# Shaping a minibinder against a Streptomyces response regulator

The starting design is a 76-residue helical minibinder with no reliably predicted way of sitting on its target, a response regulator transcription factor from Streptomyces. Every structure and binding change described here is a computer prediction rather than an observation.

Target sequence: MPTVLIVNDQELRRLCYHLLLDSEPDLSPVGEAAGGAEAVRMSTALRPDVVLMHIFKPGTDSIDTVRRIARGDSPPHPRVLVLAPVGPDGYAWAALAAGADALLPENTAPHELTAAIRAVEAGGAVIPPGLTRQLIDTIRRRPPASASLPTERLGALTERERQVLAAVASGWSTTEIAAHLSLAPTTVKSHVCRILTKIGARSRVQAVAFAYESGLTEPHTTRSPLPAPGRARPTL

Starting design: GEEEEEEEEEEELRERLQEYVEQYLGDYDELQERGEKLSEEVKFIIRIMIEVLKKMENSFDKENAKKMIKRLEKML

Here is the predicted structure of the unmutated complex.
Amino acid sequence: MPTVLIVNDQELRRLCYHLLLDSEPDLSPVGEAAGGAEAVRMSTALRPDVVLMHIFKPGTDSIDTVRRIARGDSPPHPRVLVLAPVGPDGYAWAALAAGADALLPENTAPHELTAAIRAVEAGGAVIPPGLTRQLIDTIRRRPPASASLPTERLGALTERERQVLAAVASGWSTTEIAAHLSLAPTTVKSHVCRILTKIGARSRVQAVAFAYESGLTEPHTTRSPLPAPGRARPTL
Amino acid sequence: GEEEEEEEEEEELRERLQEYVEQYLGDYDELQERGEKLSEEVKFIIRIMIEVLKKMENSFDKENAKKMIKRLEKML
């Protein structure tokens, strides 16, 4: 019987999910956490099969929480199912790269949610149809035989542009990147636009894919995705 | 023993759910008086509450659960 840890900062949502899961004969809610630090502690203590994690504000410390639960120092690790707002910020890609096994819209219907928990526990992955289409389109529109290799296009980026791209690939919001790099949000948006042009990407999803393909970012768990000031790029 | 504790915990959870349902129904009446619409977040919570009430129908007062479901469904 799969055990589930519920992570949600809203009491009513936690109660509703608890009762929903408890009503299923094959699912067992074993605990609730309101925030990331508590979620990490409870995941270690309870060793649930699945962590159902609702991320209310994408780009806070939520990606780090996913990484610490899914890829922390204490195996075996739970499967991580993320409920989050759908958006263009590359957040879905970063959550999956951090170790999430599924990403669902935060308003996913109850029966779809329980079905996704079962699929994830059985070793599957669940990705929303819109993101799946974007991934397919990215693969089709990014032929390996483009005019230049990804490593060559990476060389066209300035040091600051590489820092911004690495943060985008790690799921940071425009606001978080701006705060971390001491830039205005409009400046970060300008950097993103220039990066897209230089690497031949038409979307943030394509930019994230480029970052992984070029070796700028690695899908391993890290404590900080951004390099120290003055570094060219993160290494493996 | 453990069976009695589980029944008491389940009943407490049901009471909490009923309190939240009643709070939402009251808040809806206020929104209707102001001519305001439910947010998508509130609609989502109502859908979860309906699903939970349907699954717990045999563990709840059946007529009360059906009345709550009908009232919540009218809000959507």

Each mutant is made from the best design so far and compared with it.

## The surfaces of the binder's helices

What does p.Glu41Tyr, an aromatic ring in place of an acid in helix 2, do for the binder?

Result: Predicted binding is weaker. Neither version has a dependable position on the target, so contacts cannot explain the difference. The starting design stays.

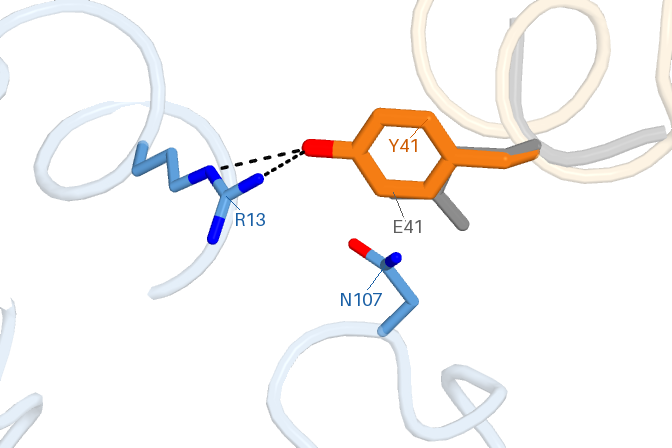
The p.Glu41Tyr replacement near target Arg13 and Asn107, with the old binder overlaid on the new pose; close-ups show old side chains in gray, new ones in orange and target residues in blue. Only one of the repeated predictions is pictured each time, with dashes for its possible hydrogen bonds; the description keeps to bonds found in a majority of the models.

How does the binder respond to p.Tyr20Glu in helix 1, with p.Phe44His and p.Val52Asn in helix 2?

Result: Predicted affinity falls. All three replacements make the surface more polar, perhaps leaving less to bury against the target, but the placement remains too uncertain to tell. None is kept.

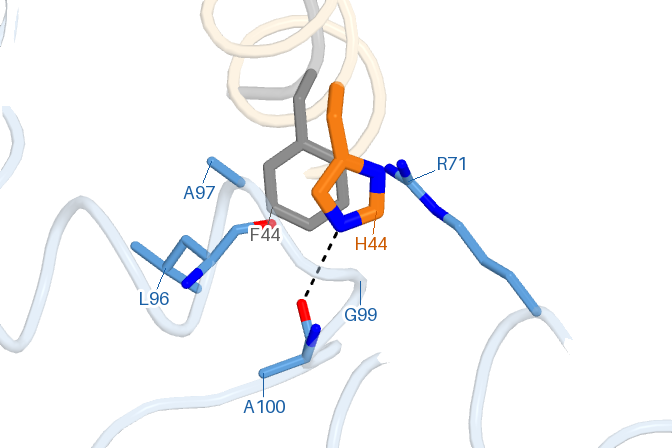
The p.Phe44His replacement near target Arg71, Leu96 and Ala97, with the old binder overlaid on the new pose.

What about p.Leu13Phe and p.Tyr24Ser in helix 1, plus p.Lys55Ala in helix 2?

Result: This mutant has lower predicted affinity and is dropped. One side chain grows and two shrink, but with the binding mode unresolved, no particular contact can be blamed.

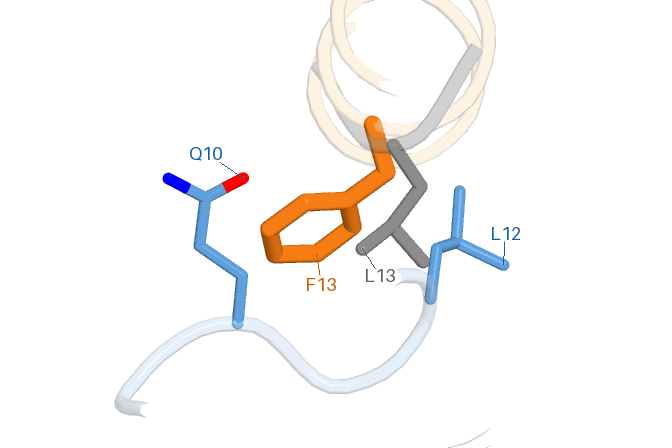
The p.Leu13Phe replacement near target Gln10 and Leu12, with the old binder overlaid on the new pose.

Suppose helix 2 receives the conservative replacements p.Glu41Asp, p.Ile45Val and p.Val52Thr?

Result: Predicted binding is weaker. Aspartate and valine shorten their side chains, and threonine introduces a hydroxyl. There is still no trustworthy interface to interpret, and the starting design remains the best design so far.

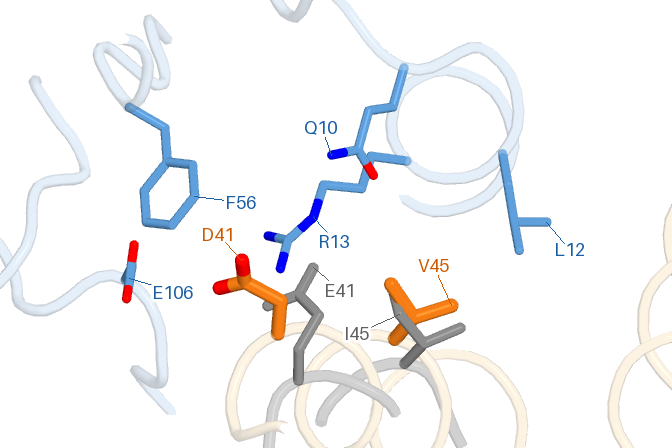
The p.Glu41Asp and p.Ile45Val replacements near target Gln10, Leu12 and Arg13.

## The middle and ends of helix 2

What happens with p.Ile48Met, which exchanges one hydrophobic side chain for another midway along helix 2?

Result: Predicted affinity rises sharply, and this becomes the best design so far. The binder now takes up a well-defined position, with its Met48 against Cys16 and Tyr17 in a target helix. Isoleucine branches right beside the backbone, whereas methionine is slender there, which may let the helices fit together more closely.

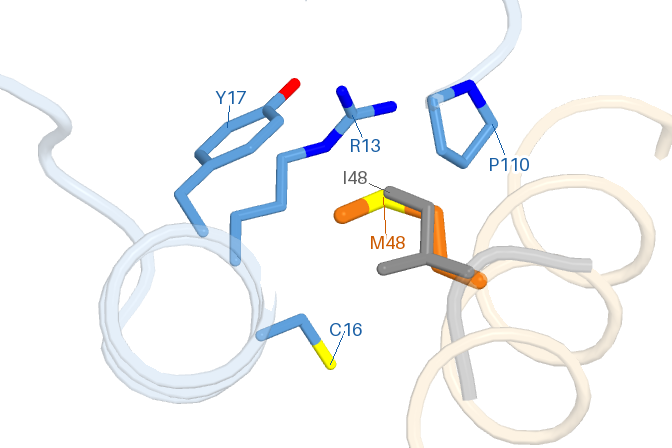
The p.Ile48Met replacement among target Arg13, Cys16, Tyr17 and Pro110.

How do p.Met48Leu and, farther along the same helix, p.Met56Tyr fare together?

Result: Predicted binding is stronger, and both are carried forward. Binder Leu48 keeps the contacts with target Cys16 and Tyr17 and adds Leu20. Where binder Met56 simply lay against target Leu19, Tyr56 rests on Leu19 and Ser23 and hydrogen-bonds to their backbone. Elsewhere, binder Tyr20 loses target Glu11, and binder Lys55 loses target Leu20. The new contacts plausibly outweigh these losses, though neither replacement can claim the gain alone.

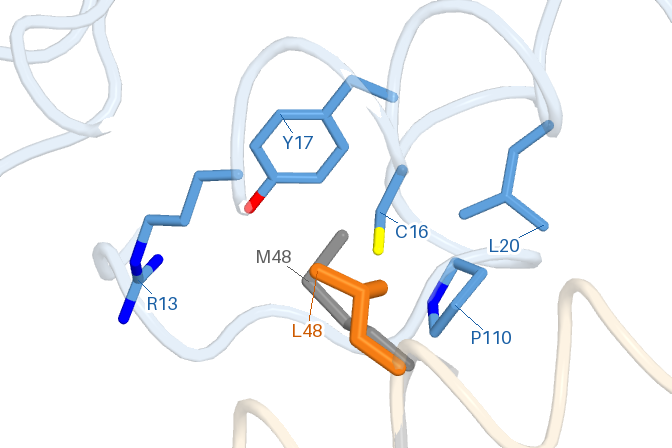
The p.Met48Leu replacement among target Cys16, Tyr17, Leu20 and Pro110.

What follows from p.Glu10Ser in helix 1, combined with p.Glu41Asp and p.Leu48Ala?

Result: Predicted affinity falls steeply, and the mutant is discarded. The binder no longer has a reliable placement. Removing its Glu10 should ease repulsion from target Asp22, but its Glu41 had hydrogen-bonded to target Gln10, and alanine is too small to fill the space of Leu48. Given the earlier sensitivity of position 48, that cavity is the likeliest cause.

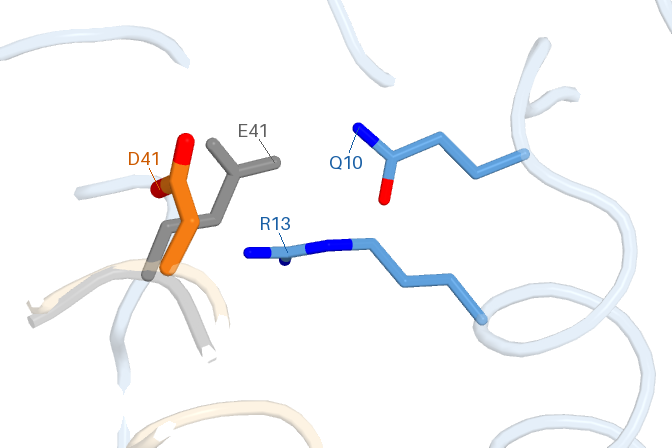
The p.Glu41Asp replacement near target Gln10 and Arg13, with the mutant overlaid on the earlier design's pose.

Does p.Phe44Tyr, which adds just a hydroxyl to a ring in helix 2, make a difference?

Result: Predicted affinity is essentially unchanged, so phenylalanine stays. Both rings lie against target Arg13 and Asn107. Binder Tyr44 also meets target Thr108, hydrogen-bonding to its backbone and to target Tyr17. A hydroxyl must give up water to make such bonds, which may cancel their benefit.

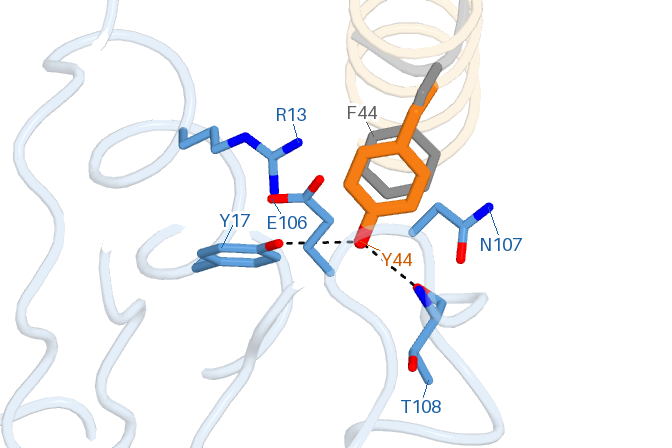
The p.Phe44Tyr replacement among target Arg13, Tyr17, Asn107 and Thr108.

## Helix 1 and the neighboring face of helix 2

What is the effect of the adjacent helix 1 replacements p.Arg16Val and p.Leu17Gln?

Result: Predicted binding is much weaker, and neither is kept. Binder Arg16 had formed a salt bridge with target Glu11, while binder Leu17 covered target Leu19. Valine has no charge and glutamine is a polar partner for leucine, so either could explain why the binding mode becomes uncertain.

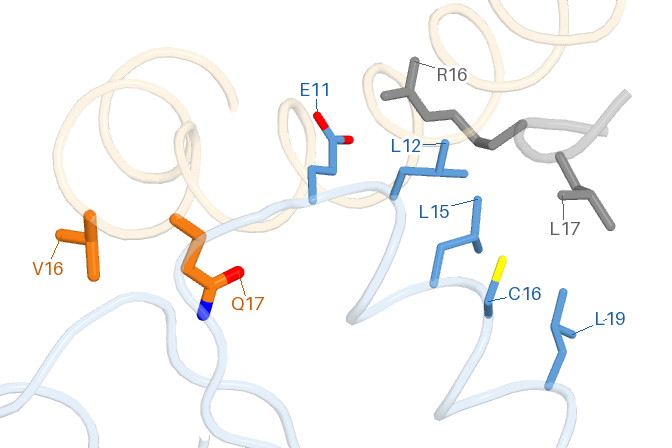
The p.Leu17Gln and p.Arg16Val replacements near target Glu11, Leu15 and Leu19, with the mutant overlaid on the earlier design's pose.

How does the charge pattern made by p.Glu10Arg, p.Leu17Glu and p.Glu51Asp perform?

Result: Predicted affinity is far lower, so the mutant is set aside. Its position on the target is no longer clear. Arginine at binder position 10 ought to suit target Asp22, but position 17 now offers an acid to hydrophobic target Leu19, and shortening binder Glu51 may cost its contact with target Pro110. A polar residue at 17 is common to this mutant and the previous one, making it the main suspect.

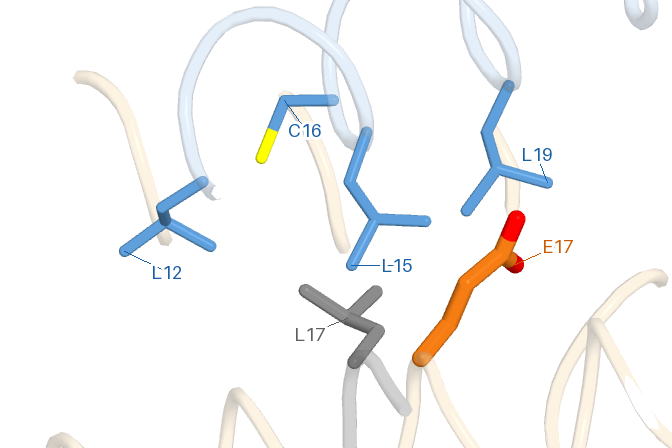
The p.Leu17Glu replacement near target Leu15, Cys16 and Leu19, with the mutant overlaid on the earlier design's pose.

What comes of p.Tyr24Phe, p.Val52Ile and p.Tyr56Met, all nonpolar replacements?

Result: Predicted affinity falls, and the best design so far stands. Binder position 24 still meets target Leu12, and position 52 still meets target Cys16, Leu19 and Leu20. Binder Met56 keeps target Leu19 but gives up Ser23 and the backbone hydrogen bonds, probably the main cost. Binder Met49 also loses target Leu12, while binder Ile45 and Lys55 gain target Arg13 and Leu20, respectively.

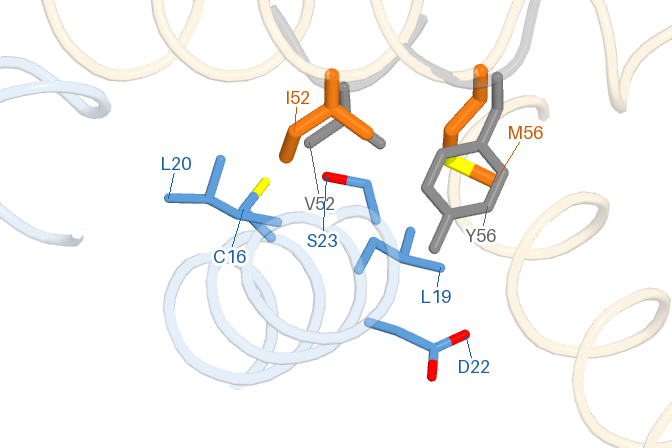
The p.Val52Ile and p.Tyr56Met replacements near target Cys16, Leu19, Leu20 and Ser23.

What if p.Glu10Arg and p.Leu13Arg in helix 1 accompany p.Phe44Tyr?

Result: Predicted affinity rises, and all three enter the best design so far. Binder Arg10 turns the repulsion from target Asp22 into a salt bridge. Binder Arg13 lies along target Leu15, His18 and Leu19 as leucine did, and its charged tip also pairs with target Glu32. Binder Tyr44 repeats its hydrogen bonds to target Tyr17 and Thr108, while binder Leu17 gains target Leu15 and binder Tyr20 regains target Glu11. Since p.Phe44Tyr alone was neutral, the arginines probably supply the improvement.

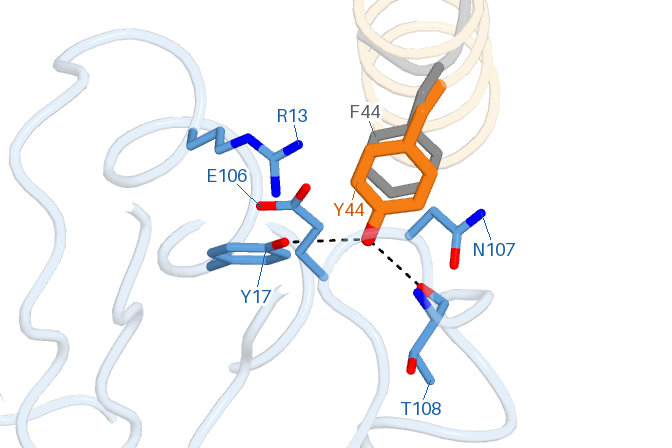
The p.Phe44Tyr replacement beside target Arg13, Tyr17, Asn107 and Thr108.

## The hydrophobic center and its rim

How does helix 2 take the larger side chains of p.Leu48Tyr and p.Glu51Arg?

Result: Predicted binding is weaker, and neither is retained. Binder Tyr48 keeps target Cys16, Tyr17 and Pro110, adds Leu20, Ala109 and Leu113, and hydrogen-bonds to the backbone of target Thr108. However, binder Tyr44 loses its hold on that same threonine. Binder Arg51 meets target Pro110 as glutamate did, and binder Ile45 gains target Arg13. The tyrosines may be competing for space, so added contacts need not mean a better fit.

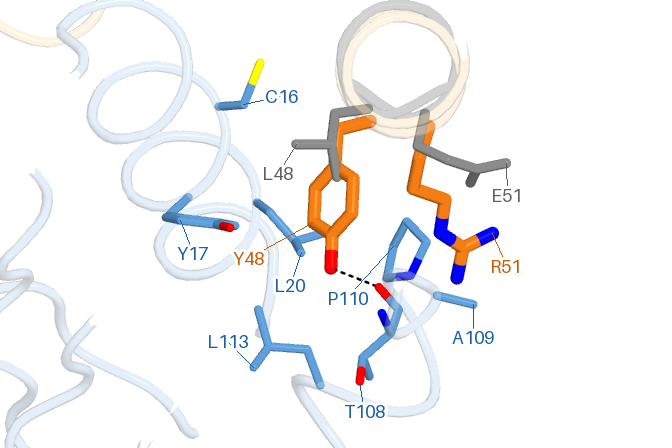
The p.Leu48Tyr and p.Glu51Arg replacements near target Tyr17, Thr108, Pro110 and Leu113.

What happens when p.Arg10Tyr and p.Lys55Tyr put a ring in each helix?

Result: The predicted affinity is lower, and the mutant is dropped. Binder Tyr10 finds target Leu19 but forfeits the salt bridge to Asp22. Binder Tyr55 stays against target Ser23 but cannot replace lysine's salt bridge to target Glu24. Binder Leu48 also loses target Pro110. This acidic rim seems to prefer positive charge to aromatic surface.

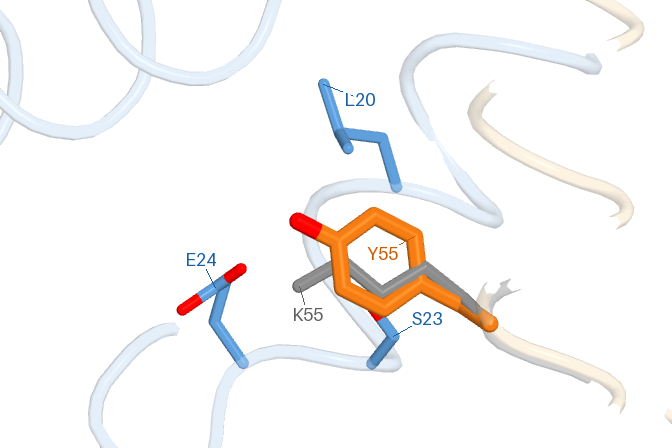
The p.Lys55Tyr replacement near target Leu20, Ser23 and Glu24.

Where does the combination of p.Arg13Gly, p.Glu41Asp and p.Tyr56Trp lead?

Result: Predicted affinity falls, so none is adopted. Binder Gly13 only grazes target Leu15 and Leu19, losing His18 and the salt bridge to Glu32; glycine also tends to destabilize helices. Binder Trp56 makes no lasting contact where tyrosine held target Leu19 and Ser23, and binder Tyr20 slips off target Glu11. Binder Asp41 trades the hydrogen bond to target Gln10 for a salt bridge to target Arg13, apparently too little compensation.

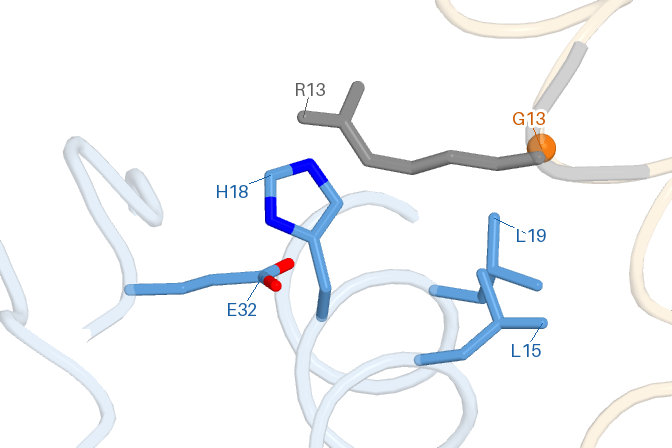
The p.Arg13Gly replacement near target Leu15, His18, Leu19 and Glu32.

What do p.Arg14Phe and p.Leu17Tyr in helix 1 do alongside p.Val52Glu?

Result: Predicted binding is far weaker, and the mutant is rejected. No dependable placement survives. Binder Arg14 had only brushed target Leu19, but binder Leu17 lay against target Leu15 and Leu19, and binder Val52 against target Cys16, Leu19 and Leu20. Tyrosine may crowd the former site, while glutamate would bury a charge in the latter.

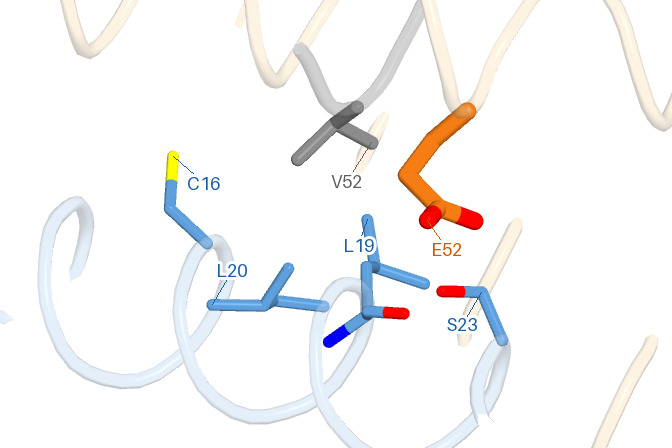
The p.Val52Glu replacement near target Cys16, Leu19 and Leu20, with Ser23 also drawn.

How do the hydrophobic exchanges p.Leu48Met and p.Val52Ile in helix 2 compare?

Result: Predicted binding is about the same, so leucine and valine stay. Binder Met48 keeps target Cys16 and Tyr17, exchanging Pro110 for Leu20, and Ile52 keeps valine's partners. Binder Tyr20 leaves target Glu11 for Ala232, binder Tyr24 gains target Arg233, and binder Tyr44 loses its hydrogen bond to target Tyr17. The center appears to tolerate similar nonpolar side chains.

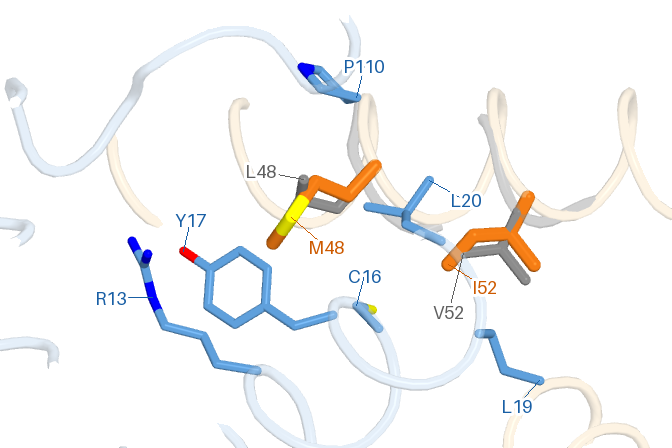
The p.Leu48Met and p.Val52Ile replacements near target Cys16, Tyr17, Leu19 and Leu20.

Does p.Ile45Met, a more flexible side chain in helix 2, change anything?

Result: Predicted affinity holds roughly level, and isoleucine is retained. Binder Met45 keeps target Leu12 and reaches target Arg13, while binder Leu17 loses target Leu15. The gain and loss may offset each other.

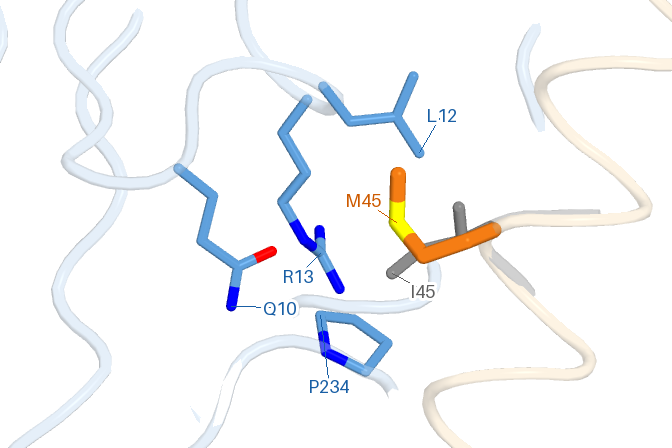
The p.Ile45Met replacement near target Gln10, Leu12 and Arg13.

## The whole interface

The best design overall carries p.Glu10Arg, p.Leu13Arg, p.Phe44Tyr, p.Ile48Leu and p.Met56Tyr. Its interface is confidently modelled, and its predicted binding is far stronger than that of the starting design.

Final design: GEEEEEEEEREERRERLQEYVEQYLGDYDELQERGEKLSEEVKYIIRLMIEVLKKYENSFDKENAKKMIKRLEKML

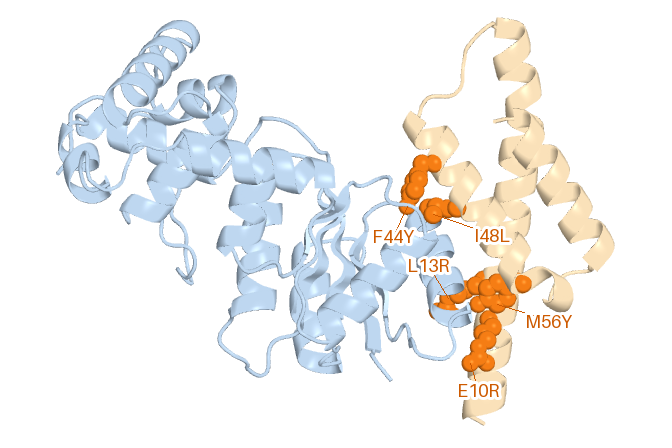
The final complex, with the target in pale blue, the binder in pale orange and side chains that differ from the start as orange spheres.

The predictions favor two binder helices covering the target's hydrophobic strip of Leu12, Leu15, Cys16, Leu19 and Leu20. Binder position 48 does best with leucine or methionine, position 52 with valine or isoleucine, and position 17 with leucine. Binder Tyr24, Ile45 and Met49 cover target Leu12. Position 44 accepts phenylalanine or tyrosine, while position 56 favors tyrosine, which can hydrogen-bond to the target backbone.

Around this center, the predictions favor positive charges facing the target's acids: binder Arg10 with Asp22, Arg13 with Glu32, Arg16 with Glu11 and Lys55 with Glu24.

They argue against polar or charged residues at binder positions 17 and 52, against isoleucine, alanine or tyrosine at 48, against tryptophan at 56, and against removing the rim's positive charges. Most of these warnings come from combined replacements, so the share of each remains an inference.